Side-chain replacements in a minibinder against a Priestia BclA C-terminal domain-containing protein

Target sequence, possibly a single domain of the Priestia protein: MSSCRKKHCYCCSNCTSNSCYCTTSRPSGSSVLPAFGSLRKESGQVIDVDETKVDYDFVGPSANVTLSIVNDTITINESGVYEISMSLTLGINPTDLARGFLFVNDVPLHFSAVSLTVTSNTLALATVSKTIQLELLANDVIDVRIHKVGDSVIVGSSSLTINRIGQ

Starting binder, 75 residues: SNMTELEFTRLLFKNFVKLAKEIIKEFKANKGTKPLTIKFAGKTLILKVGEPVEFFQKFQAYVAEEVKKFKEANQ

Here is the predicted structure of the unmutated complex.
Amino acid sequence: MSSCRKKHCYCCSNCTSNSCYCTTSRPSGSSVLPAFGSLRKESGQVIDVDETKVDYDFVGPSANVTLSIVNDTITINESGVYEISMSLTLGINPTDLARGFLFVNDVPLHFSAVSLTVTSNTLALATVSKTIQLELLANDVIDVRIHKVGDSVIVGSSSLTINRIGQ
Amino acid sequence: SNMTELEFTRLLFKNFVKLAKEIIKEFKANKGTKPLTIKFAGKTLILKVGEPVEFFQKFQAYVAEEVKKFKEANQ
């Protein structure tokens, strides 16, 4: 407020009022409550059954989402555009394939897929990740599941992070 | 004739999966608060607190070495 004198006013070039109304024009985003959260896996997991949920061990800091390490889900409290980052450490047998997918309300999002395949005679262990932006509605339920072709898949250190970036 | 390299690798992986299930169970029971002592392939390994991912990496190296030995023994 005190910085809105004529020689220090950066918000308008033609301030002619003695009572300058060049208040800080905050983006309308400042009136939108933050919505964010994360789930982390630090234990391992063996996937024997296709489309098994990744089993998370810890919750991260959060606001305006509901995190569950019992159900391995993030539930959206407020509709909006969210940025979602998925990171999976996967171990697979030679000639096998594993994919991780985001599911929204039990429906796979095919464009969210991350994949690991191996064509050599050695065990592969790699971290695969993807970040997407997605319009979500209040009460949408999100989880991560593993699709496999072949033997069991090992899931190691993994995370799922969600952040509201728009309306 | 005998087992291929691929078949041998898959056998090692099946054994590893069985061991991995036990390690994961023990880690969750301890909430990662104390070292885990495991037996694998006649060896005793001690996993530090919070490092079960390190075990998976050590297993990957172990499998690579065993496949190399298998390949050399069956030339």

The target site consisted of strands and adjoining loops. Binder helix 1 ran from target Pro94 and Asn121, past Ile92, Ser152 and Ile154, to Val46 and Ser43, while helix 2 lay against target Gly44, Leu123 and Leu125. All structures and outcomes were computed, and binding was never measured. Each trial modified the parent sequence, meaning the best design at that point, and replacements were carried forward only where stated.

Trial 1. With F16R and F56H, predicted engagement with the target fell sharply. Binder Phe16 and Phe56 had both rested against target Ile154, with Phe56 also reaching Gly44 and Leu125. The variant could not be placed reliably on the target. Charged or polar groups probably suited this nonpolar patch poorly, although neither replacement was tested alone.

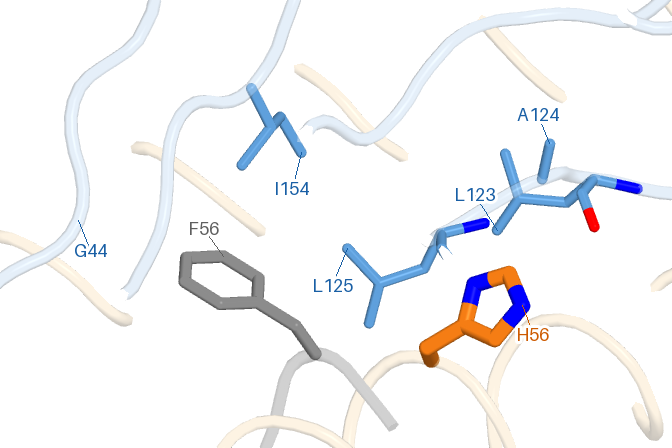
F56H with target Gly44, Leu125 and Ile154, showing the old side chain in gray, the new one in orange and target residues in blue. Each close-up shows one of several predicted models, with close polar atoms joined by dashes; the text goes by what most predictions agree on, which may be fewer bonds.

Trial 2. Carrying F13Y and V49N, the design was predicted to bind more strongly and became the parent sequence. Binder Tyr13 kept the ring contacts with target Ile92, Asn93, Leu123, Ser152 and Ile154, and added hydrogen bonds to the backbone of Gly91 and Ser152. Binder loop residue 49 made no persistent contact before or after. The added hydroxyl offered a plausible explanation, but the replacements were not separated.

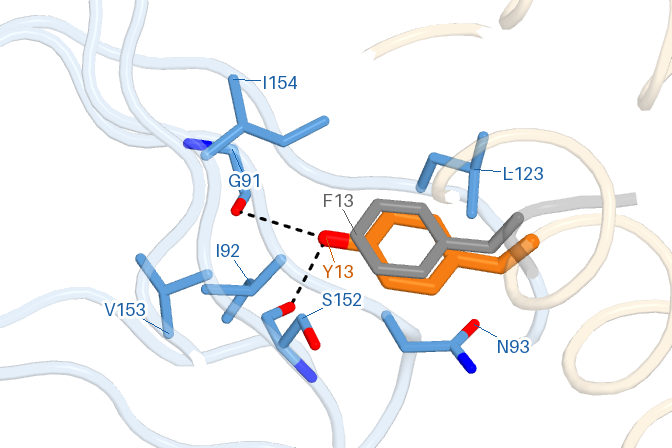
F13Y among target Gly91, Ile92, Ser152 and Ile154.

Trial 3. Y13R with F56Y gave what was predicted to be a worse binder. Binder Arg13 still hydrogen-bonded to the backbone of target Gly91 and Ser152 but no longer packed against Leu123, Ser152 or Ile154. Binder Tyr56 retained its packing and added a hydrogen bond to the backbone of target Ile92. Hydrogen bonding apparently could not make up for the missing ring at position 13.

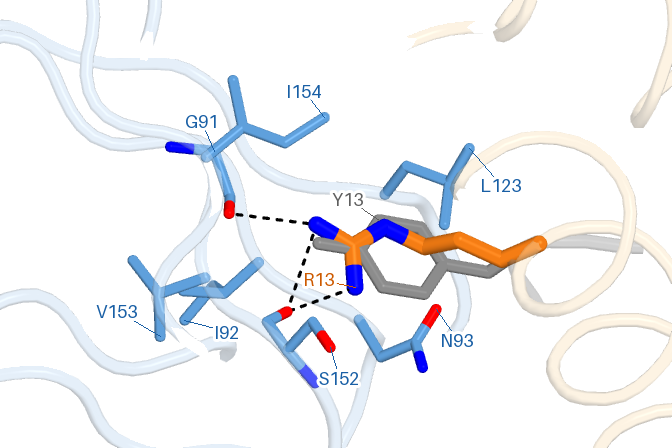
Y13R with target Gly91, Leu123, Ser152 and Ile154.

Trial 4. Y13H and I24N together severely undermined the modelled interaction. No dependable binding arrangement emerged. Histidine lacked the reach of the Tyr13 hydroxyl, and asparagine put a polar group where binder Ile24 had covered target Gly44 and Gln45. Either change could have contributed.

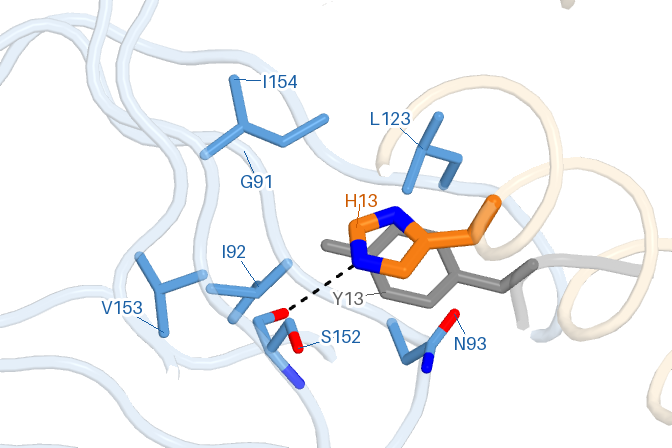
Y13H beside target Gly91, Asn93 and Ser152.

Trial 5. The Y13R variant's predicted affinity decreased greatly. Tyr13 had combined ring packing with hydrogen bonds to the target backbone, and with arginine there the binder's placement became uncertain. The milder loss in trial 3 suggested that F56Y had partly compensated for Arg13, perhaps through its bond to target Ile92.

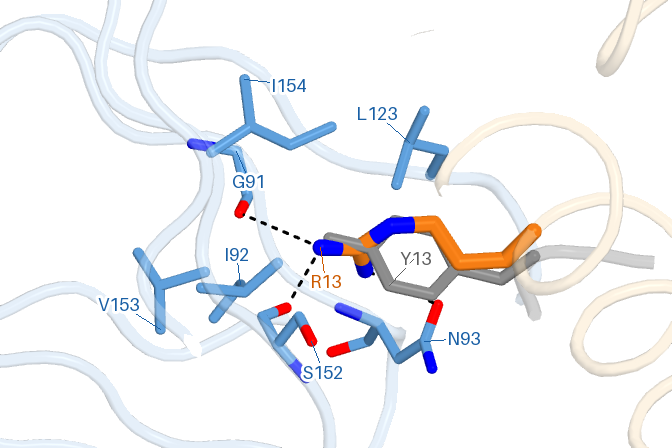
Y13R near target Gly91, Ile92 and Asn93.

Trial 6. With T9I, predicted engagement remained about steady. Binder Thr9 had touched target Pro94 and Leu123 and hydrogen-bonded to the backbone of Asn121. Isoleucine lacked the hydroxyl for that bond and lay against Pro94 and Asn121, an apparently even exchange in this parent sequence.

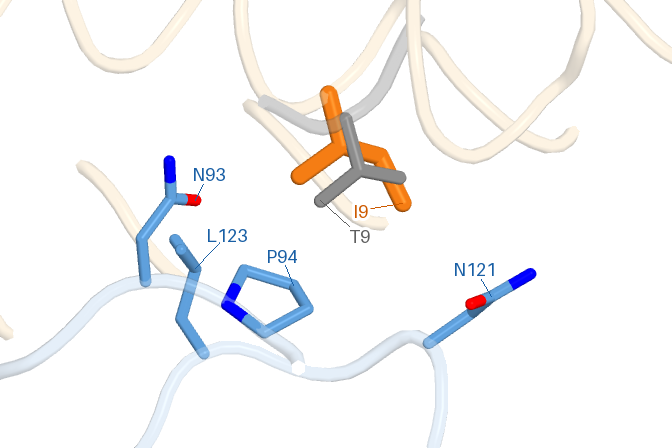
T9I with target Pro94, Asn121 and Leu123.

Trial 7. Carrying A20M and V63A, the design was expected to bind more strongly and became the parent sequence. Binder Ala20 had only grazed target Ile154, whereas the longer Met20 reached target Val46. Shortening binder Val63 gave up most of its contact with target Leu123. Filling space beside helix 1 may have outweighed that loss, but the individual contributions were unresolved.

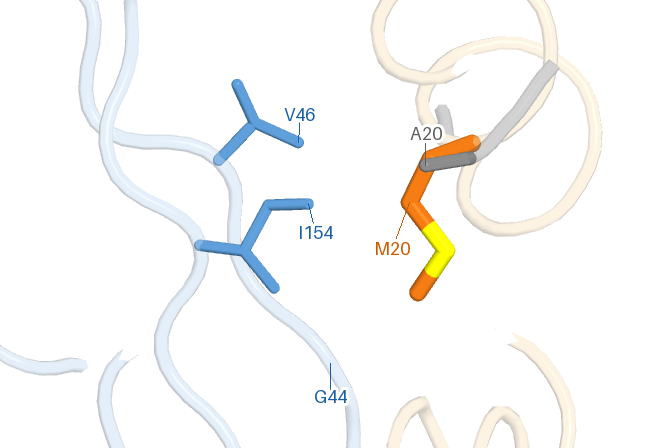
A20M near target Gly44, Val46 and Ile154.

Trial 8. E5I with K21R yielded a poorer predicted binder. Binder Ile5 packed against target Asn121, which Glu5 had scarcely reached. Binder Arg21 preserved lysine's contact with target Val46 and its salt bridge to Asp48. These local contacts did not explain the decline, although losses elsewhere, including that of binder Met20 against target Val46, may have mattered.

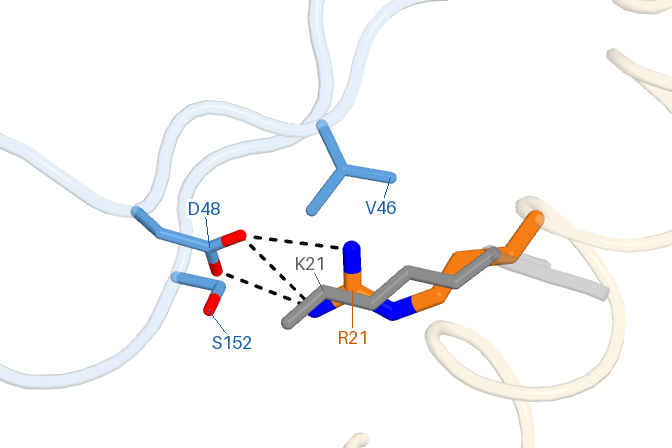
K21R beside target Val46, Asp48 and Ser152.

Trial 9. R10K and Y13W together weakened the computed interaction. Binder Arg10 had formed salt bridges with target Asp96 and Asp151 and hydrogen bonds with Asn93, Pro94 and Thr95. Lys10 merely rested against Asn93, suggesting that the network needed arginine's broad guanidinium group as well as its charge. Binder Trp13 packed extensively and still bonded to target Ser152, but lost the bond to Gly91. Either replacement could have been costly.

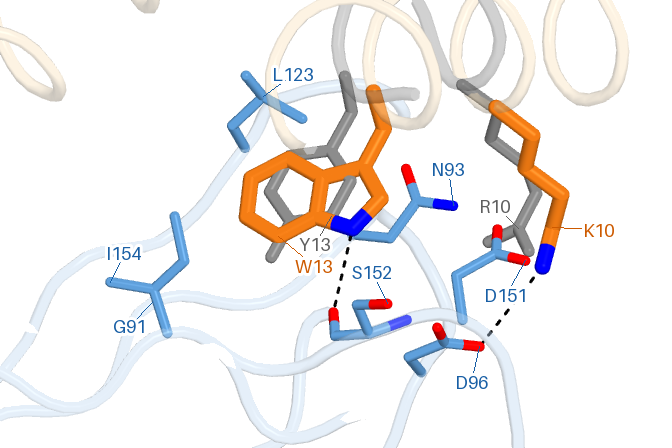
Y13W and R10K with target Gly91, Asn93, Asp96, Asp151 and Ser152.

Trial 10. Predicted affinity was roughly maintained with T9I and F56Y. Binder Ile9 added contact with target Asn121, while Tyr56 kept target Leu125 and Ile154 but lost Gly91, Leu123 and Ala124. The Tyr56 hydrogen bond of trial 3 did not appear, so the extra hydroxyl had no evident role here.

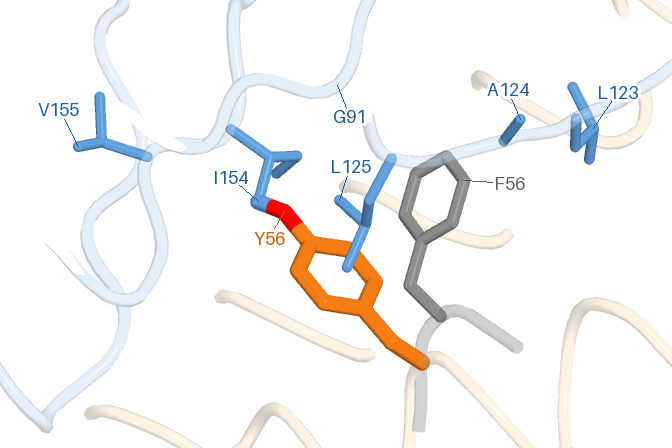
F56Y among target Gly91, Leu123, Leu125 and Ile154.

Trial 11. The E51N variant's modelled engagement stayed about level. Both glutamate and asparagine in this binder loop only brushed target Glu42. Removing a like charge might have relieved repulsion, but the contact was probably too marginal to matter.

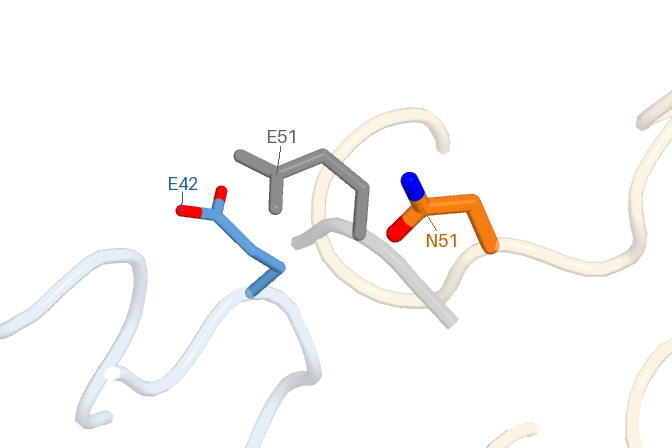
E51N beside target Glu42.

Trial 12. Carrying Y13R, now alongside Met20 and Ala63, the design was predicted to bind far more weakly than the parent sequence. As in trial 5, no trustworthy bound position was found. The intervening replacements had apparently not relieved the dependence on Tyr13 and its fit between target Gly91 and Ser152.

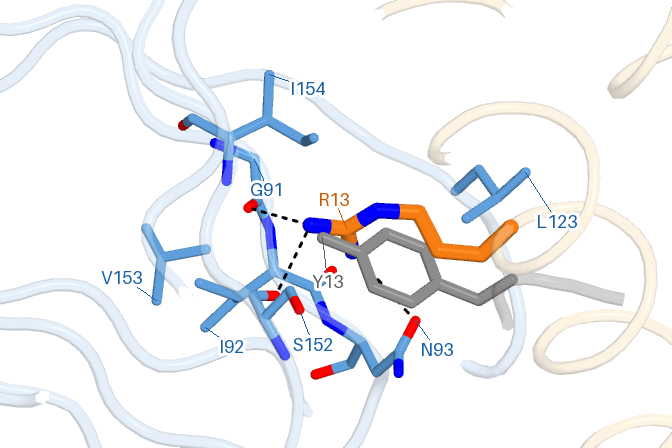
Y13R among target Gly91, Ile92, Leu123 and Ser152.

Trial 13. P52M produced a far better predicted binder, which became the parent sequence. In helix 2, binder Pro52 had contacted target Gly44 and Gly156. Met52 lay against target Ser43 and Gly44, and binder Asn49 now also met Ser43. The long, flexible side chain may have fitted this target loop better, and removing proline may have let the binder backbone adjust. The modest contact changes did not fully explain so large a gain.

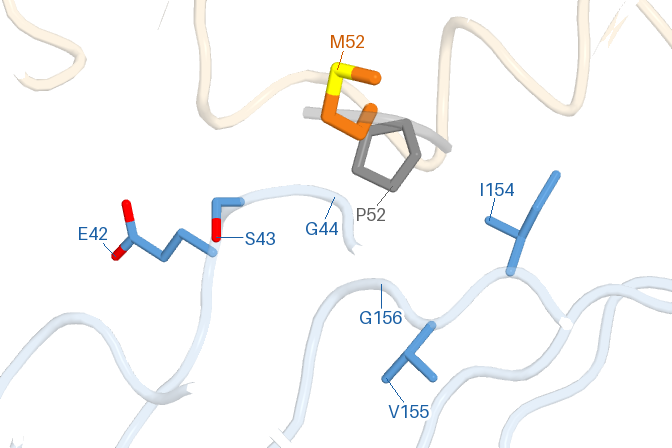
P52M with target Ser43, Gly44 and Gly156.

Trial 14. M20I left the modelled interaction essentially undisturbed. Binder Met20 had by now shifted onto target Ile154, whereas Ile20 contacted target Val46. Either hydrophobic side chain seemed adequate between these nonpolar neighbors.

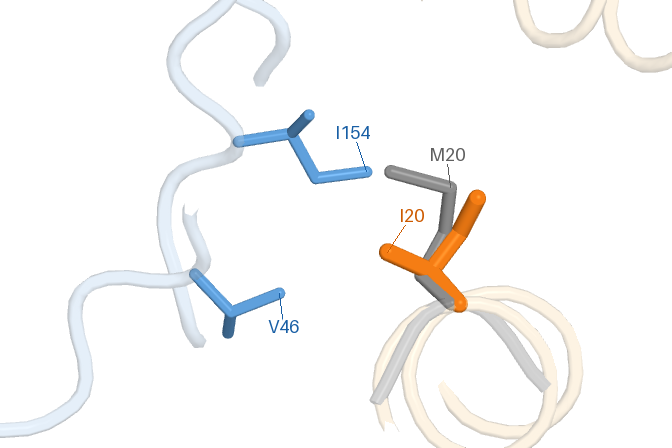
M20I near target Val46 and Ile154.

Trial 15. The K21L variant's computed affinity was approximately maintained. Binder Leu21 kept the contact with target Val46 but could not form lysine's salt bridge to Asp48. That ion pair apparently contributed little on balance, as is common when water competes for the charges.

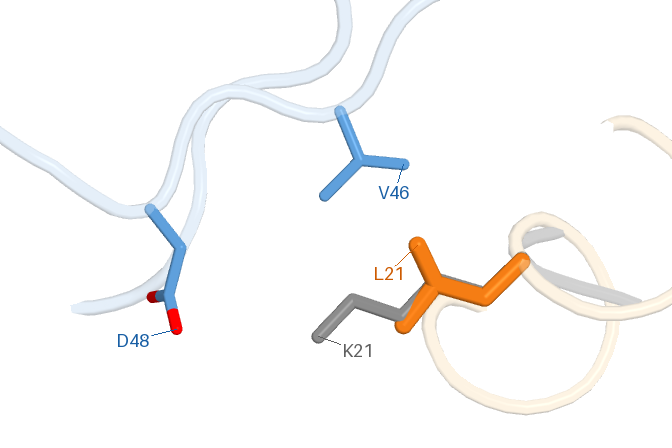
K21L beside target Val46 and Asp48.

Trial 16. With Q60M, expected engagement changed little. In helix 2, binder Gln60 had only skimmed target Leu123, Ala124 and Leu125, while Met60 packed against both leucines. Additional nonpolar contact here brought no evident benefit.

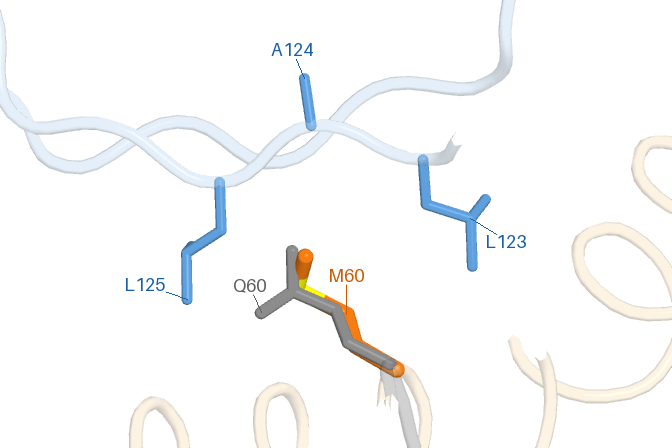
Q60M with target Leu123, Ala124 and Leu125.

Trial 17. Carrying T9I, the design was predicted to bind more weakly than the parent sequence. Binder Ile9 exchanged the hydrogen bond to target Asn121 for packing. The backbone of binder Arg10 also lost its bond to target Asn93, and binder Lys14 lost contact with target Asp151. The same hydrogen bonds had disappeared without penalty in trial 6, so their loss was an incomplete explanation, and the effect seemed to depend on the surrounding sequence.

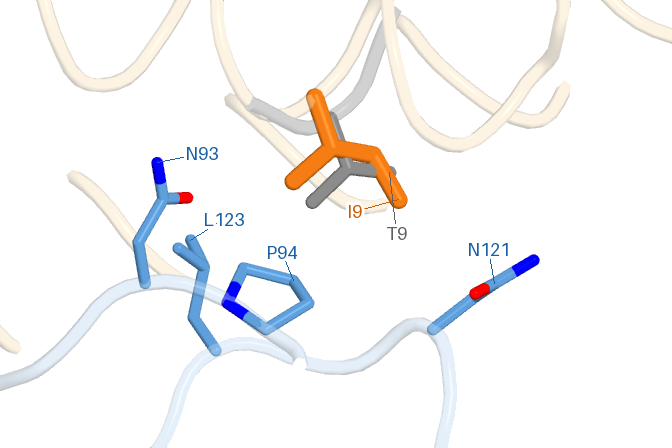
T9I near target Asn93, Pro94 and Asn121.

Trial 18. Y13Q greatly undermined the predicted interaction. Binder Gln13 still touched target Asn93 and Leu123, but lost the packing against Ile92 and Ile154 and the hydrogen bonds to Gly91 and Ser152. The smaller, flexible amide apparently substituted for neither the ring nor its hydroxyl.

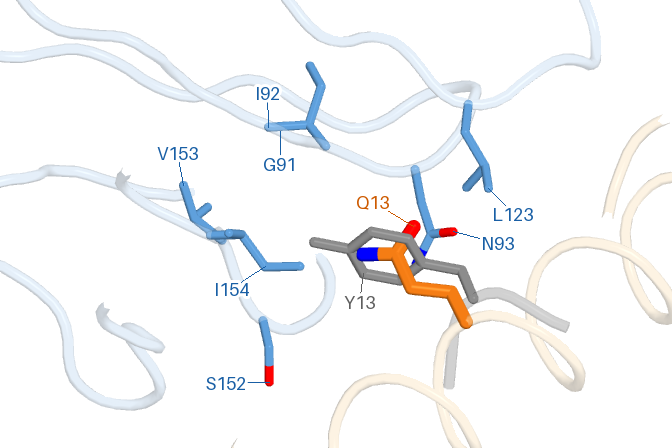
Y13Q among target Gly91, Ile92, Ser152 and Ile154.

The best design came from trial 13. It carried F13Y, A20M, V49N, P52M and V63A and was predicted to bind far better than the starting design, with a confidently modelled interface.

Final binder: SNMTELEFTRLLYKNFVKLMKEIIKEFKANKGTKPLTIKFAGKTLILKNGEMVEFFQKFQAYAAEEVKKFKEANQ

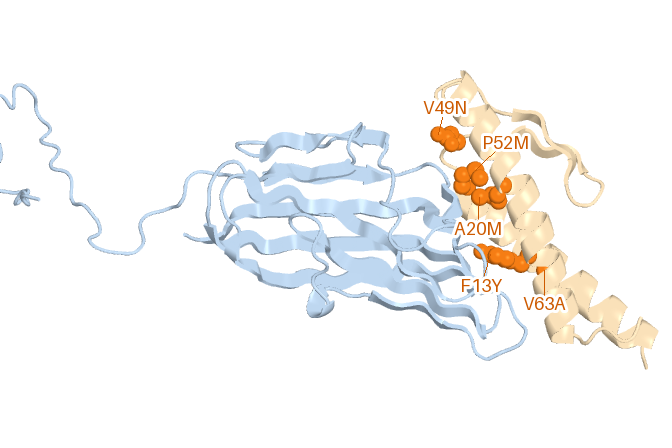
The final complex, with the target in pale blue, the binder in pale orange and side chains that differ from the start as orange spheres.

Overall, the predictions favored tyrosine at binder position 13, with its ring against target Ile92, Leu123 and Ile154 and its hydroxyl reaching the backbone of Gly91 and Ser152. They also favored methionine over proline at binder position 52, beside target Ser43 and Gly44. Evidence from paired replacements supported keeping binder Arg10 opposite target Asp96 and Asp151, aromatic rings at binder positions 16 and 56 over target Ile154, and a hydrophobic side chain at binder position 24. Methionine and isoleucine served about equally at binder position 20, threonine was the safer choice at 9, and K21L, E51N and Q60M were tolerated without gain. The predictions argued most clearly against arginine or glutamine at position 13 and, less directly, against placing polar or charged groups on the nonpolar patch around target Ile154.